# Editing a minibinder against the Apc4 WD40 domain

The surface this binder covers is an exposed β-strand and its neighbouring loops, where aromatic and aliphatic side chains lie among charged ones. It belongs to an anaphase-promoting complex subunit 4 (Apc4) WD40 domain-containing protein from Mucoraceae.

Target sequence: MIVSSNSGCFRSNSQKITAMAYSPPHLITAHANNTMEHYLVVSINGSLKIQFKQTLYGHTFRVDALAIDASKQRLVSGDRSGIKIWDLAAQSGECQATLENYTDQFNMPELPHAKINTIGFDEDKIVAILTLSKGPLIKSWSFDF

Starting binder, 88 residues: MRRLIPIEVLIEPKPNGTIDIHVRVYFNGKLLNEVTVTIKKSDDNTKVSAEIPVPLGPSDVVVVKVYVHYDAEDDEVSVEAEVVRKQN

Predicted complex (target, then binder):
Amino acid sequence: MIVSSNSGCFRSNSQKITAMAYSPPHLITAHANNTMEHYLVVSINGSLKIQFKQTLYGHTFRVDALAIDASKQRLVSGDRSGIKIWDLAAQSGECQATLENYTDQFNMPELPHAKINTIGFDEDKIVAILTLSKGPLIKSWSFDF
Amino acid sequence: MRRLIPIEVLIEPKPNGTIDIHVRVYFNGKLLNEVTVTIKKSDDNTKVSAEIPVPLGPSDVVVVKVYVHYDAEDDEVSVEAEVVRKQN
Repeated sequence: MIVSSNSGCFRSNSQKITAMAYSPPHLITAHANNTMEHYLVVSINGSLKIQFKQTLYGHTFRVDALAIDASKQRLVSGDRSGIKIWDLAAQSGECQATLENYTDQFNMPELPHAKINTIGFDEDKIVAILTLSKGPLIKSWSFDF
Repeated sequence: MRRLIPIEVLIEPKPNGTIDIHVRVYFNGKLLNEVTVTIKKSDDNTKVSAEIPVPLGPSDVVVVKVYVHYDAEDDEVSVEAEVVRKQN
């Protein structure tokens, strides 16, 4: 990848990385403006090259956690409002699905600002773990049967 | 067709030496059912289970099975929650 970006304002001015994940060949960076950038890390003649592929739009809050399954070309990303699922093979820049947070039933004022510490997924479920003052909160989205 | 069943588990240790495990099950953005499992830290290797029926429709019920294990030696709480179909 050349230093040139599609938008110098996005990359040069203010875009602090807030989360990052790497699972070859995929590198995902999340930024303070709530976007993510998708890069491919490739080896060409013994040199590593980082090739920009796309910007991923849709998060409305800081992305705190990322998980990649490179074999399935799948990215899962979380902000405090929910989880988004992405197909890394697509070039649309839009997510495949959004799993929205449900109403806060624990009456915890820190929950809207709580950071997702960890996110993970398999074929049957997505799991996010947050640390709250009362204790750990585990959110999962599980499939039936 | 598989469906996504959101589940929240809050593990809340209490000053009196108990641990409350709150499990809430949602569907279509609404809380459908919940259970609280309470264990005592003074008990050695406590295991507790609960079943949470989740009616998704008139003839369409799934069950969330919750298993809680407290290991007093390591002071660790393990919670498992699985979604199983009640019918068919």

Binder strand 1 pairs with the target strand: I5, I7, V9 and I11 form backbone hydrogen bonds with target S142, S140, I138 and P136, respectively. All structures and binding changes here come from computational prediction, not measurement. Each variant is made from the best design so far, called the template, and compared with it.

## L10H

L10H is predicted to underperform the template. On strand 1, leucine rests against target F106, M108 and L137. Histidine keeps M108, reaches K134 and hydrogen-bonds to the G135 backbone, but gives up F106 and L137, and some contacts near the binder's N-terminus disappear. This greasy patch seems to prefer a nonpolar partner, and L10 stays.

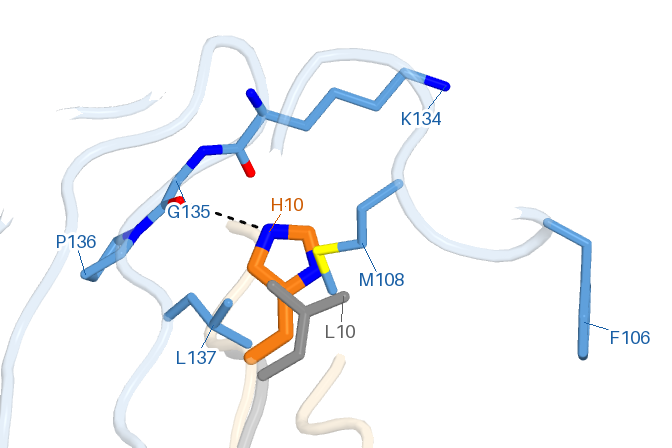
L10H, with the old side chain gray, the new one orange, and target residues including F106, M108 and L137 blue. Each close-up shows one of several predicted models, with close polar atoms joined by dashes; only those that persist from model to model count as bonds in the text.

## I11Y

I11Y probably impairs binding, and the predicted loss is large. Isoleucine both hydrogen-bonds to target P136 and leans on it. With tyrosine, the binder cannot be placed reliably, so there are no new contacts to explain the loss. The edit is dropped.

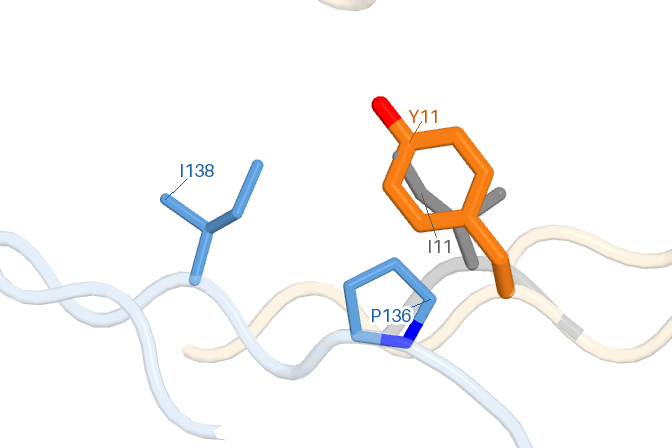
I11Y beside target P136 and I138.

## M1Q/R2L/L4T

For M1Q/R2L/L4T, the predicted outcome is a gain of affinity. In the binder's N-terminal loop, Q1 makes no lasting contact, while T4 retains leucine's partners, target L99, W141 and F143. L2 trades arginine's polar bonds to target E123 and D124 for contact with L99, keeping F143. Nonpolar packing may outweigh the lost bonds, but no single edit can be credited. All three enter the template.

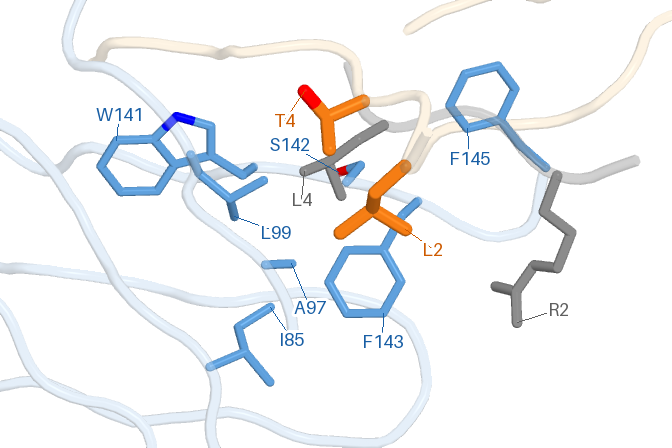
R2L and L4T near target L99, W141 and F143.

## V62L

With V62L, modelled binding remains about unchanged relative to the template. Either side chain on strand 5 meets target F145, so the extra carbon appears to add little. V62 stays.

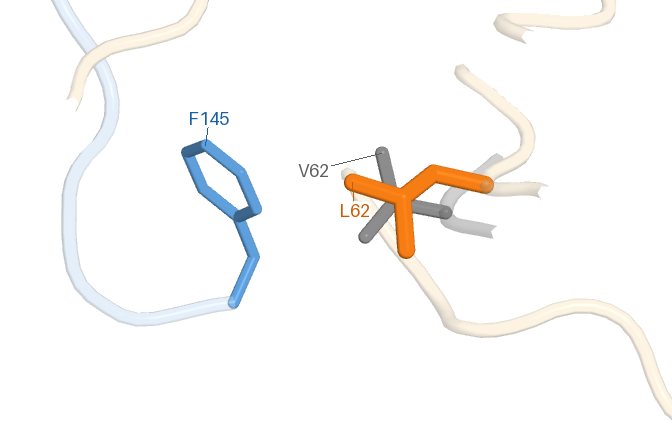
V62L beside target F145.

## Y26F

The sequence containing Y26F is expected to bind about as tightly as the template. The strand 2 ring still touches target Y102 and adds Q105. The hydroxyl looks dispensable, but the edit is not adopted.

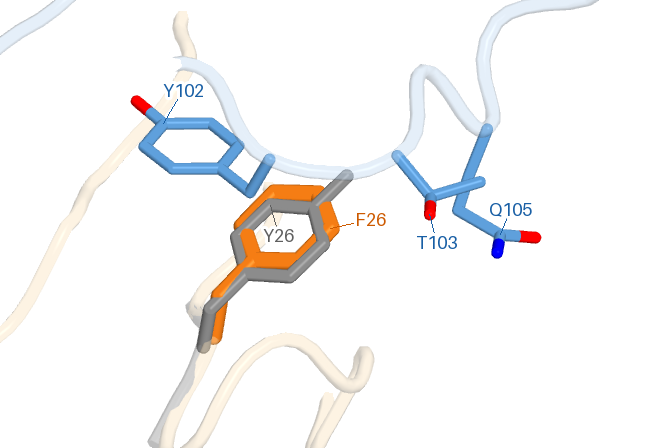
Y26F near target Y102, T103 and Q105.

## T4R/V83M

Carrying T4R/V83M, the binder forms a far weaker predicted interaction than the template. Loop residue 4 keeps target L99 but loses W141 and F143, whereas M83 on strand 6 retains valine's partners, target S142 and F145. A long, charged side chain may suit the aromatic patch poorly, although neither edit is tested alone. Both are discarded.

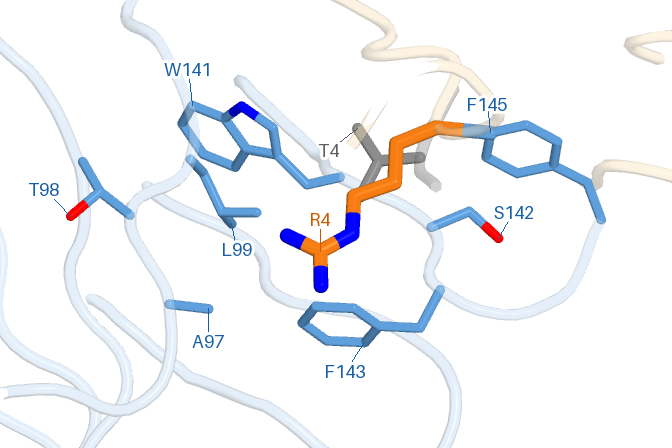
T4R near target L99, W141 and F143.

## P6L

P6L is predicted to outperform the template. Leucine preserves proline's contacts with target Y102 and W141 and also reaches K139. It plausibly fills the space beside these rings and the lysine's hydrocarbon stem better, and its backbone should suit strand 1 better than proline's. L6 joins the template.

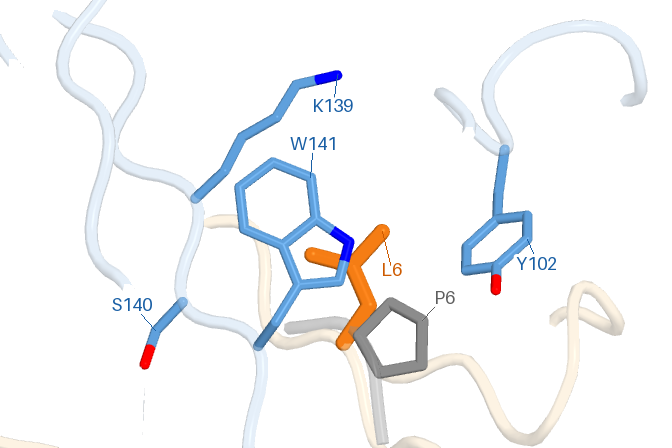
P6L among target Y102, K139 and W141.

## R3L/I5V/A81I

R3L/I5V/A81I probably makes little difference to predicted binding. Loop residue 3 loosens its contact with target F145, while V5 picks up that ring and keeps its backbone bond. On strand 6, I81 only grazes target S140. These shifts may offset one another, and the template stands.

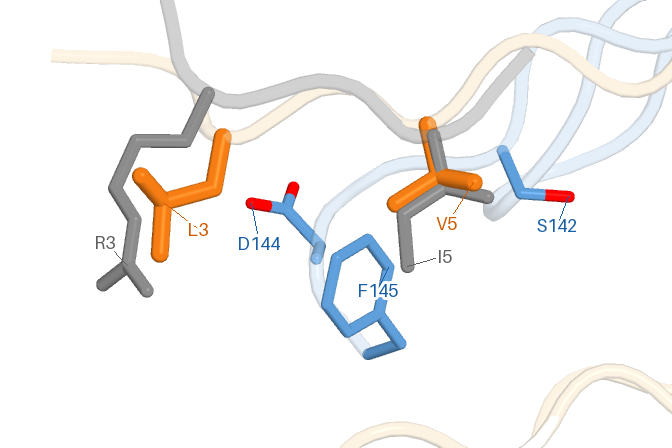
R3L and I5V near target S142, D144 and F145.

## I11M/L31F

For I11M/L31F, the prediction is essentially no change in affinity. Methionine reproduces isoleucine's backbone bond and packing with target P136, suggesting that a flexible nonpolar chain fits here. On strand 3, F31 firms up a marginal contact with target Q105 without evident benefit. Neither edit is kept.

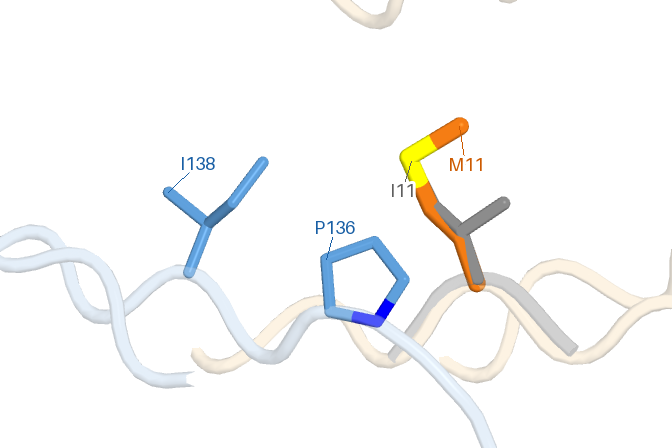
I11M beside target P136 and I138.

## R3A/L6F/R24Y

With R3A/L6F/R24Y, computed binding holds near the template's level. F6 meets the same target residues as leucine, Y24 on strand 2 adds target Q105 to F106, and A3 largely lets go of target F145. Position 6 seems to accept a larger hydrophobe, but the template is unchanged.

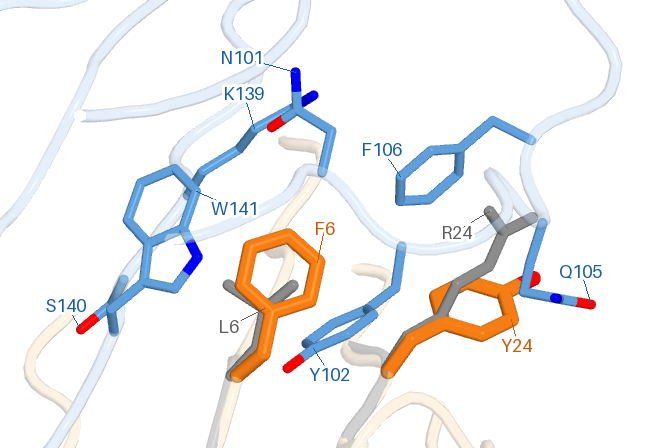
L6F and R24Y near target Y102, Q105, F106 and W141.

## V9I

The sequence containing V9I is predicted to bind with much the same tightness. Both residues hold target I138 through the backbone, a bond that needs no extra methyl group. V9 stays.

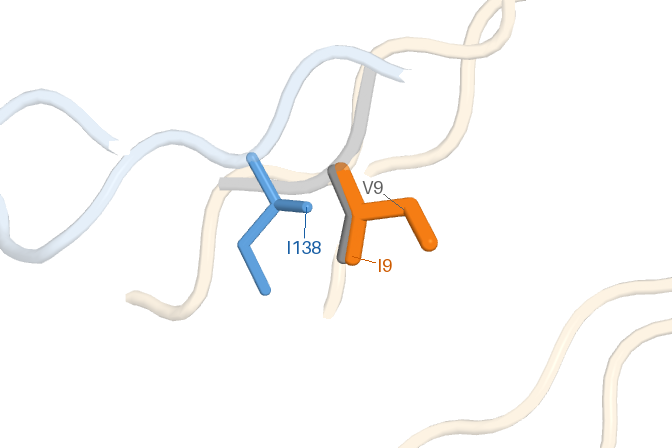
V9I opposite target I138.

## L2A/R3H/I7V

Carrying L2A/R3H/I7V, the binder forms a modelled interaction that roughly matches the template's. A2 loses target F143, H3 still meets F145, and V7 keeps the backbone bond to S140. Binder V62 and V83 gain contact with target F145, perhaps compensating. None of the edits goes forward.

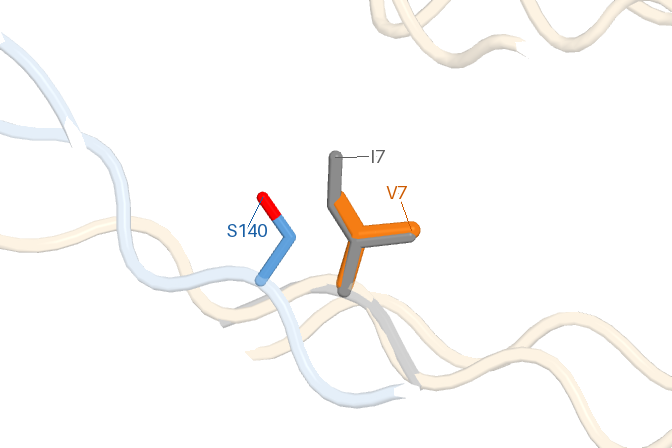
I7V opposite target S140.

## L6F/E8I

The pair L6F/E8I is predicted to perform about as well as the template. F6 again keeps leucine's partners. On strand 1, I8 exchanges glutamate's salt bridge with target K139 for nonpolar contact with F106 and L137. The trade may be an even one, and the template stands.

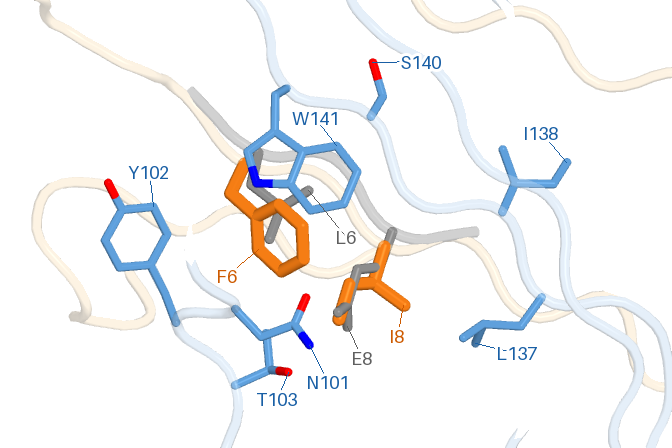
L6F and E8I near target Y102, L137 and W141.

## I7T/N28Q

I7T/N28Q probably improves binding, according to the prediction. T7 makes the same backbone bond to target S140 as isoleucine, and loop residue 28 only brushes target Y102 before and after. Elsewhere, binder V83 regains target S142. Threonine favors strands and could suit a neighbouring serine, but the contacts do not explain the gain or assign it to either edit. Both enter the template.

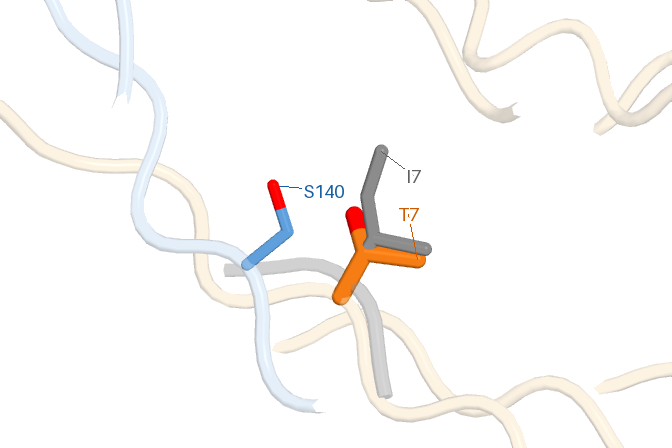
I7T opposite target S140.

## I5V/V9I

For I5V/V9I, the expected outcome is no appreciable change in affinity. The backbone bonds to target S142 and I138 survive, and the shorter V5 still reaches target F145. Neither edit is retained.

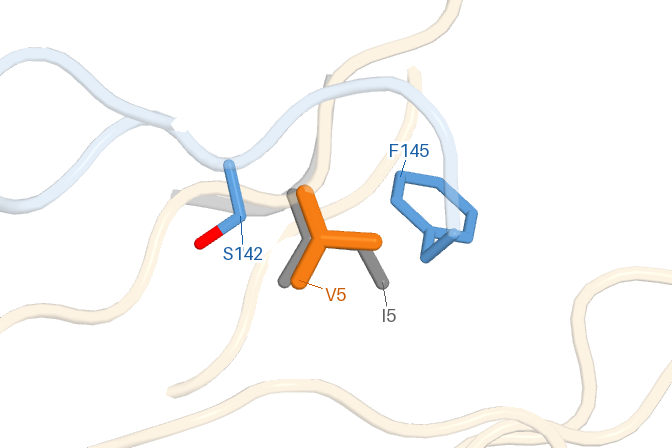
I5V near target S142 and F145.

## L6E/I11Y

With L6E/I11Y, predicted binding deteriorates sharply relative to the template. E6 gains a salt bridge to target K139 but loses Y102. Y11 keeps target P136 and adds I138, while binder E12 loses target K134. A charge beside aromatic rings may be costly, yet I11Y was very damaging alone in an earlier template and could account for the loss. Both are discarded.

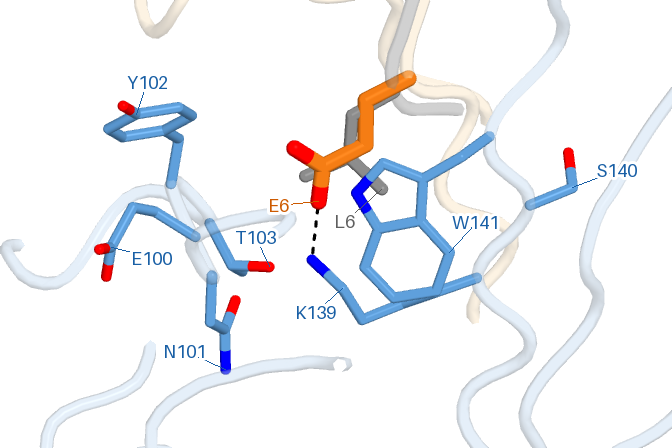
L6E among target Y102, K139 and W141.

## V9I in the T7/Q28 template

The sequence containing V9I is again computed to bind about as tightly as its template. The backbone bond to target I138 persists, and having T7 nearby reveals no preference for isoleucine. V9 remains.

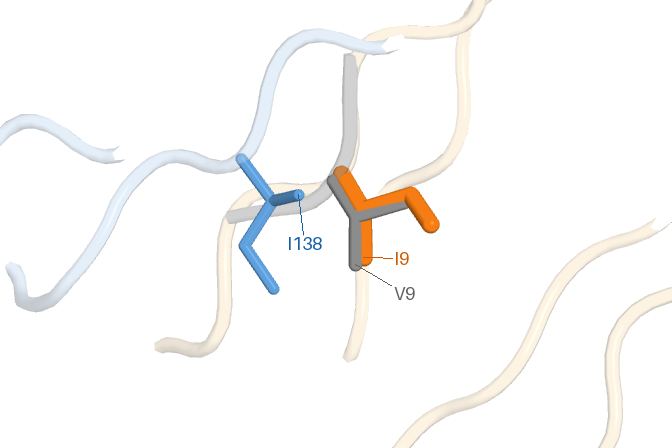
V9I beside target I138.

## S78I/A81I

Carrying S78I/A81I, the binder forms an interaction predicted to be on a par with the template's. On strand 6, residue 78 still finds no stable partner, and I81 only skims target I138 and S140, although binder V79 gains I138. The added bulk seems too peripheral to help and is left out.

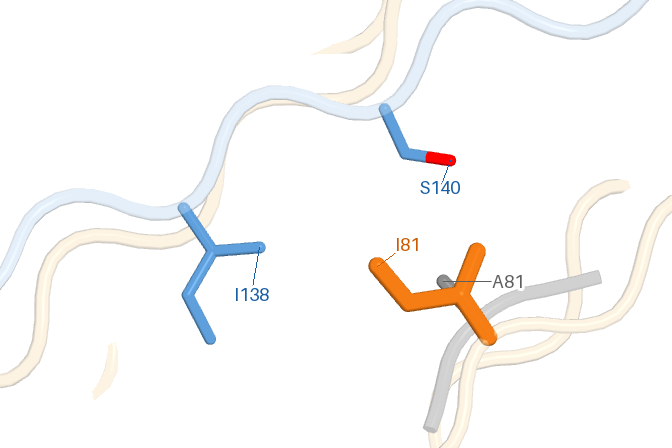
A81I near target I138 and S140.

## I5V/V9I/E12V

The set I5V/V9I/E12V roughly matches the template in predicted binding. V5 and I9 preserve the strand pairing, and V12 lies against target K134 as glutamate does, suggesting that this contact needs no negative charge. The template is retained.

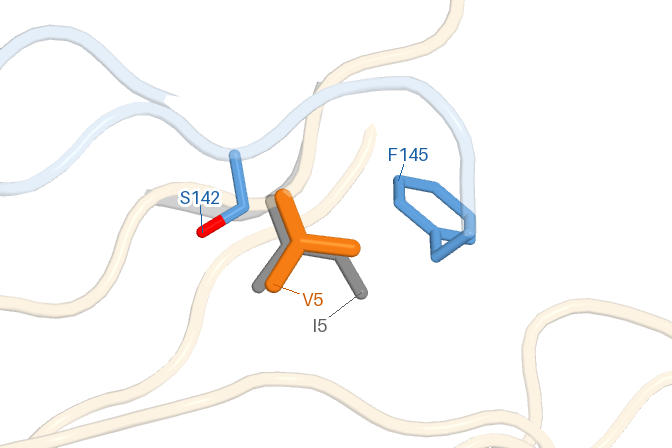
I5V beside target S142 and F145.

## The resulting design

The best design carries M1Q/R2L/L4T/P6L/I7T/N28Q. It is predicted to bind far better than the starting binder, with a confidently modelled interface.

Final sequence: QLRTILTEVLIEPKPNGTIDIHVRVYFQGKLLNEVTVTIKKSDDNTKVSAEIPVPLGPSDVVVVKVYVHYDAEDDEVSVEAEVVRKQN

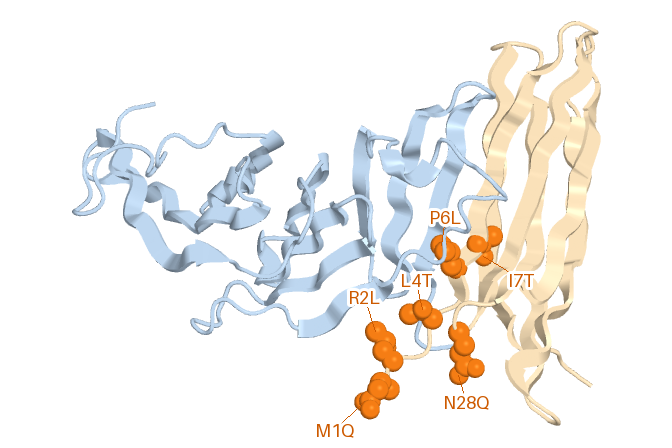
The whole final complex, with the target pale blue, the binder pale orange and side chains that differ from the start as orange spheres.

## What this target wants from a binder

The predictions favor a binder strand whose positions 5, 7, 9 and 11 pair through the backbone with target S142, S140, I138 and P136. β-branched residues serve well: valine or isoleucine at 5 and 9, isoleucine at 11, and threonine at 7, whose benefit is seen only together with Q28. Methionine also appears acceptable at 11.

Between these positions, the predictions favor hydrophobic side chains at 6, against target Y102, K139 and W141, and at 10, against target L137. Leucine suits both, and P6L is the only gain traced to a single edit. Position 8 appears to accept either glutamate for a salt bridge or isoleucine for packing.

At the N-terminus, L2 and T4, favored as a set with Q1, cover target F143. Binder I5, V62 and V83 help surround target F145, where enlarging residue 62 brings no predicted gain.

The predictions argue against tyrosine at 11, histidine at 10 and proline at 6. They also disfavor T4R/V83M as a pair and leave glutamate at 6 suspect, so the aromatic patch around target W141 is probably best met with uncharged side chains.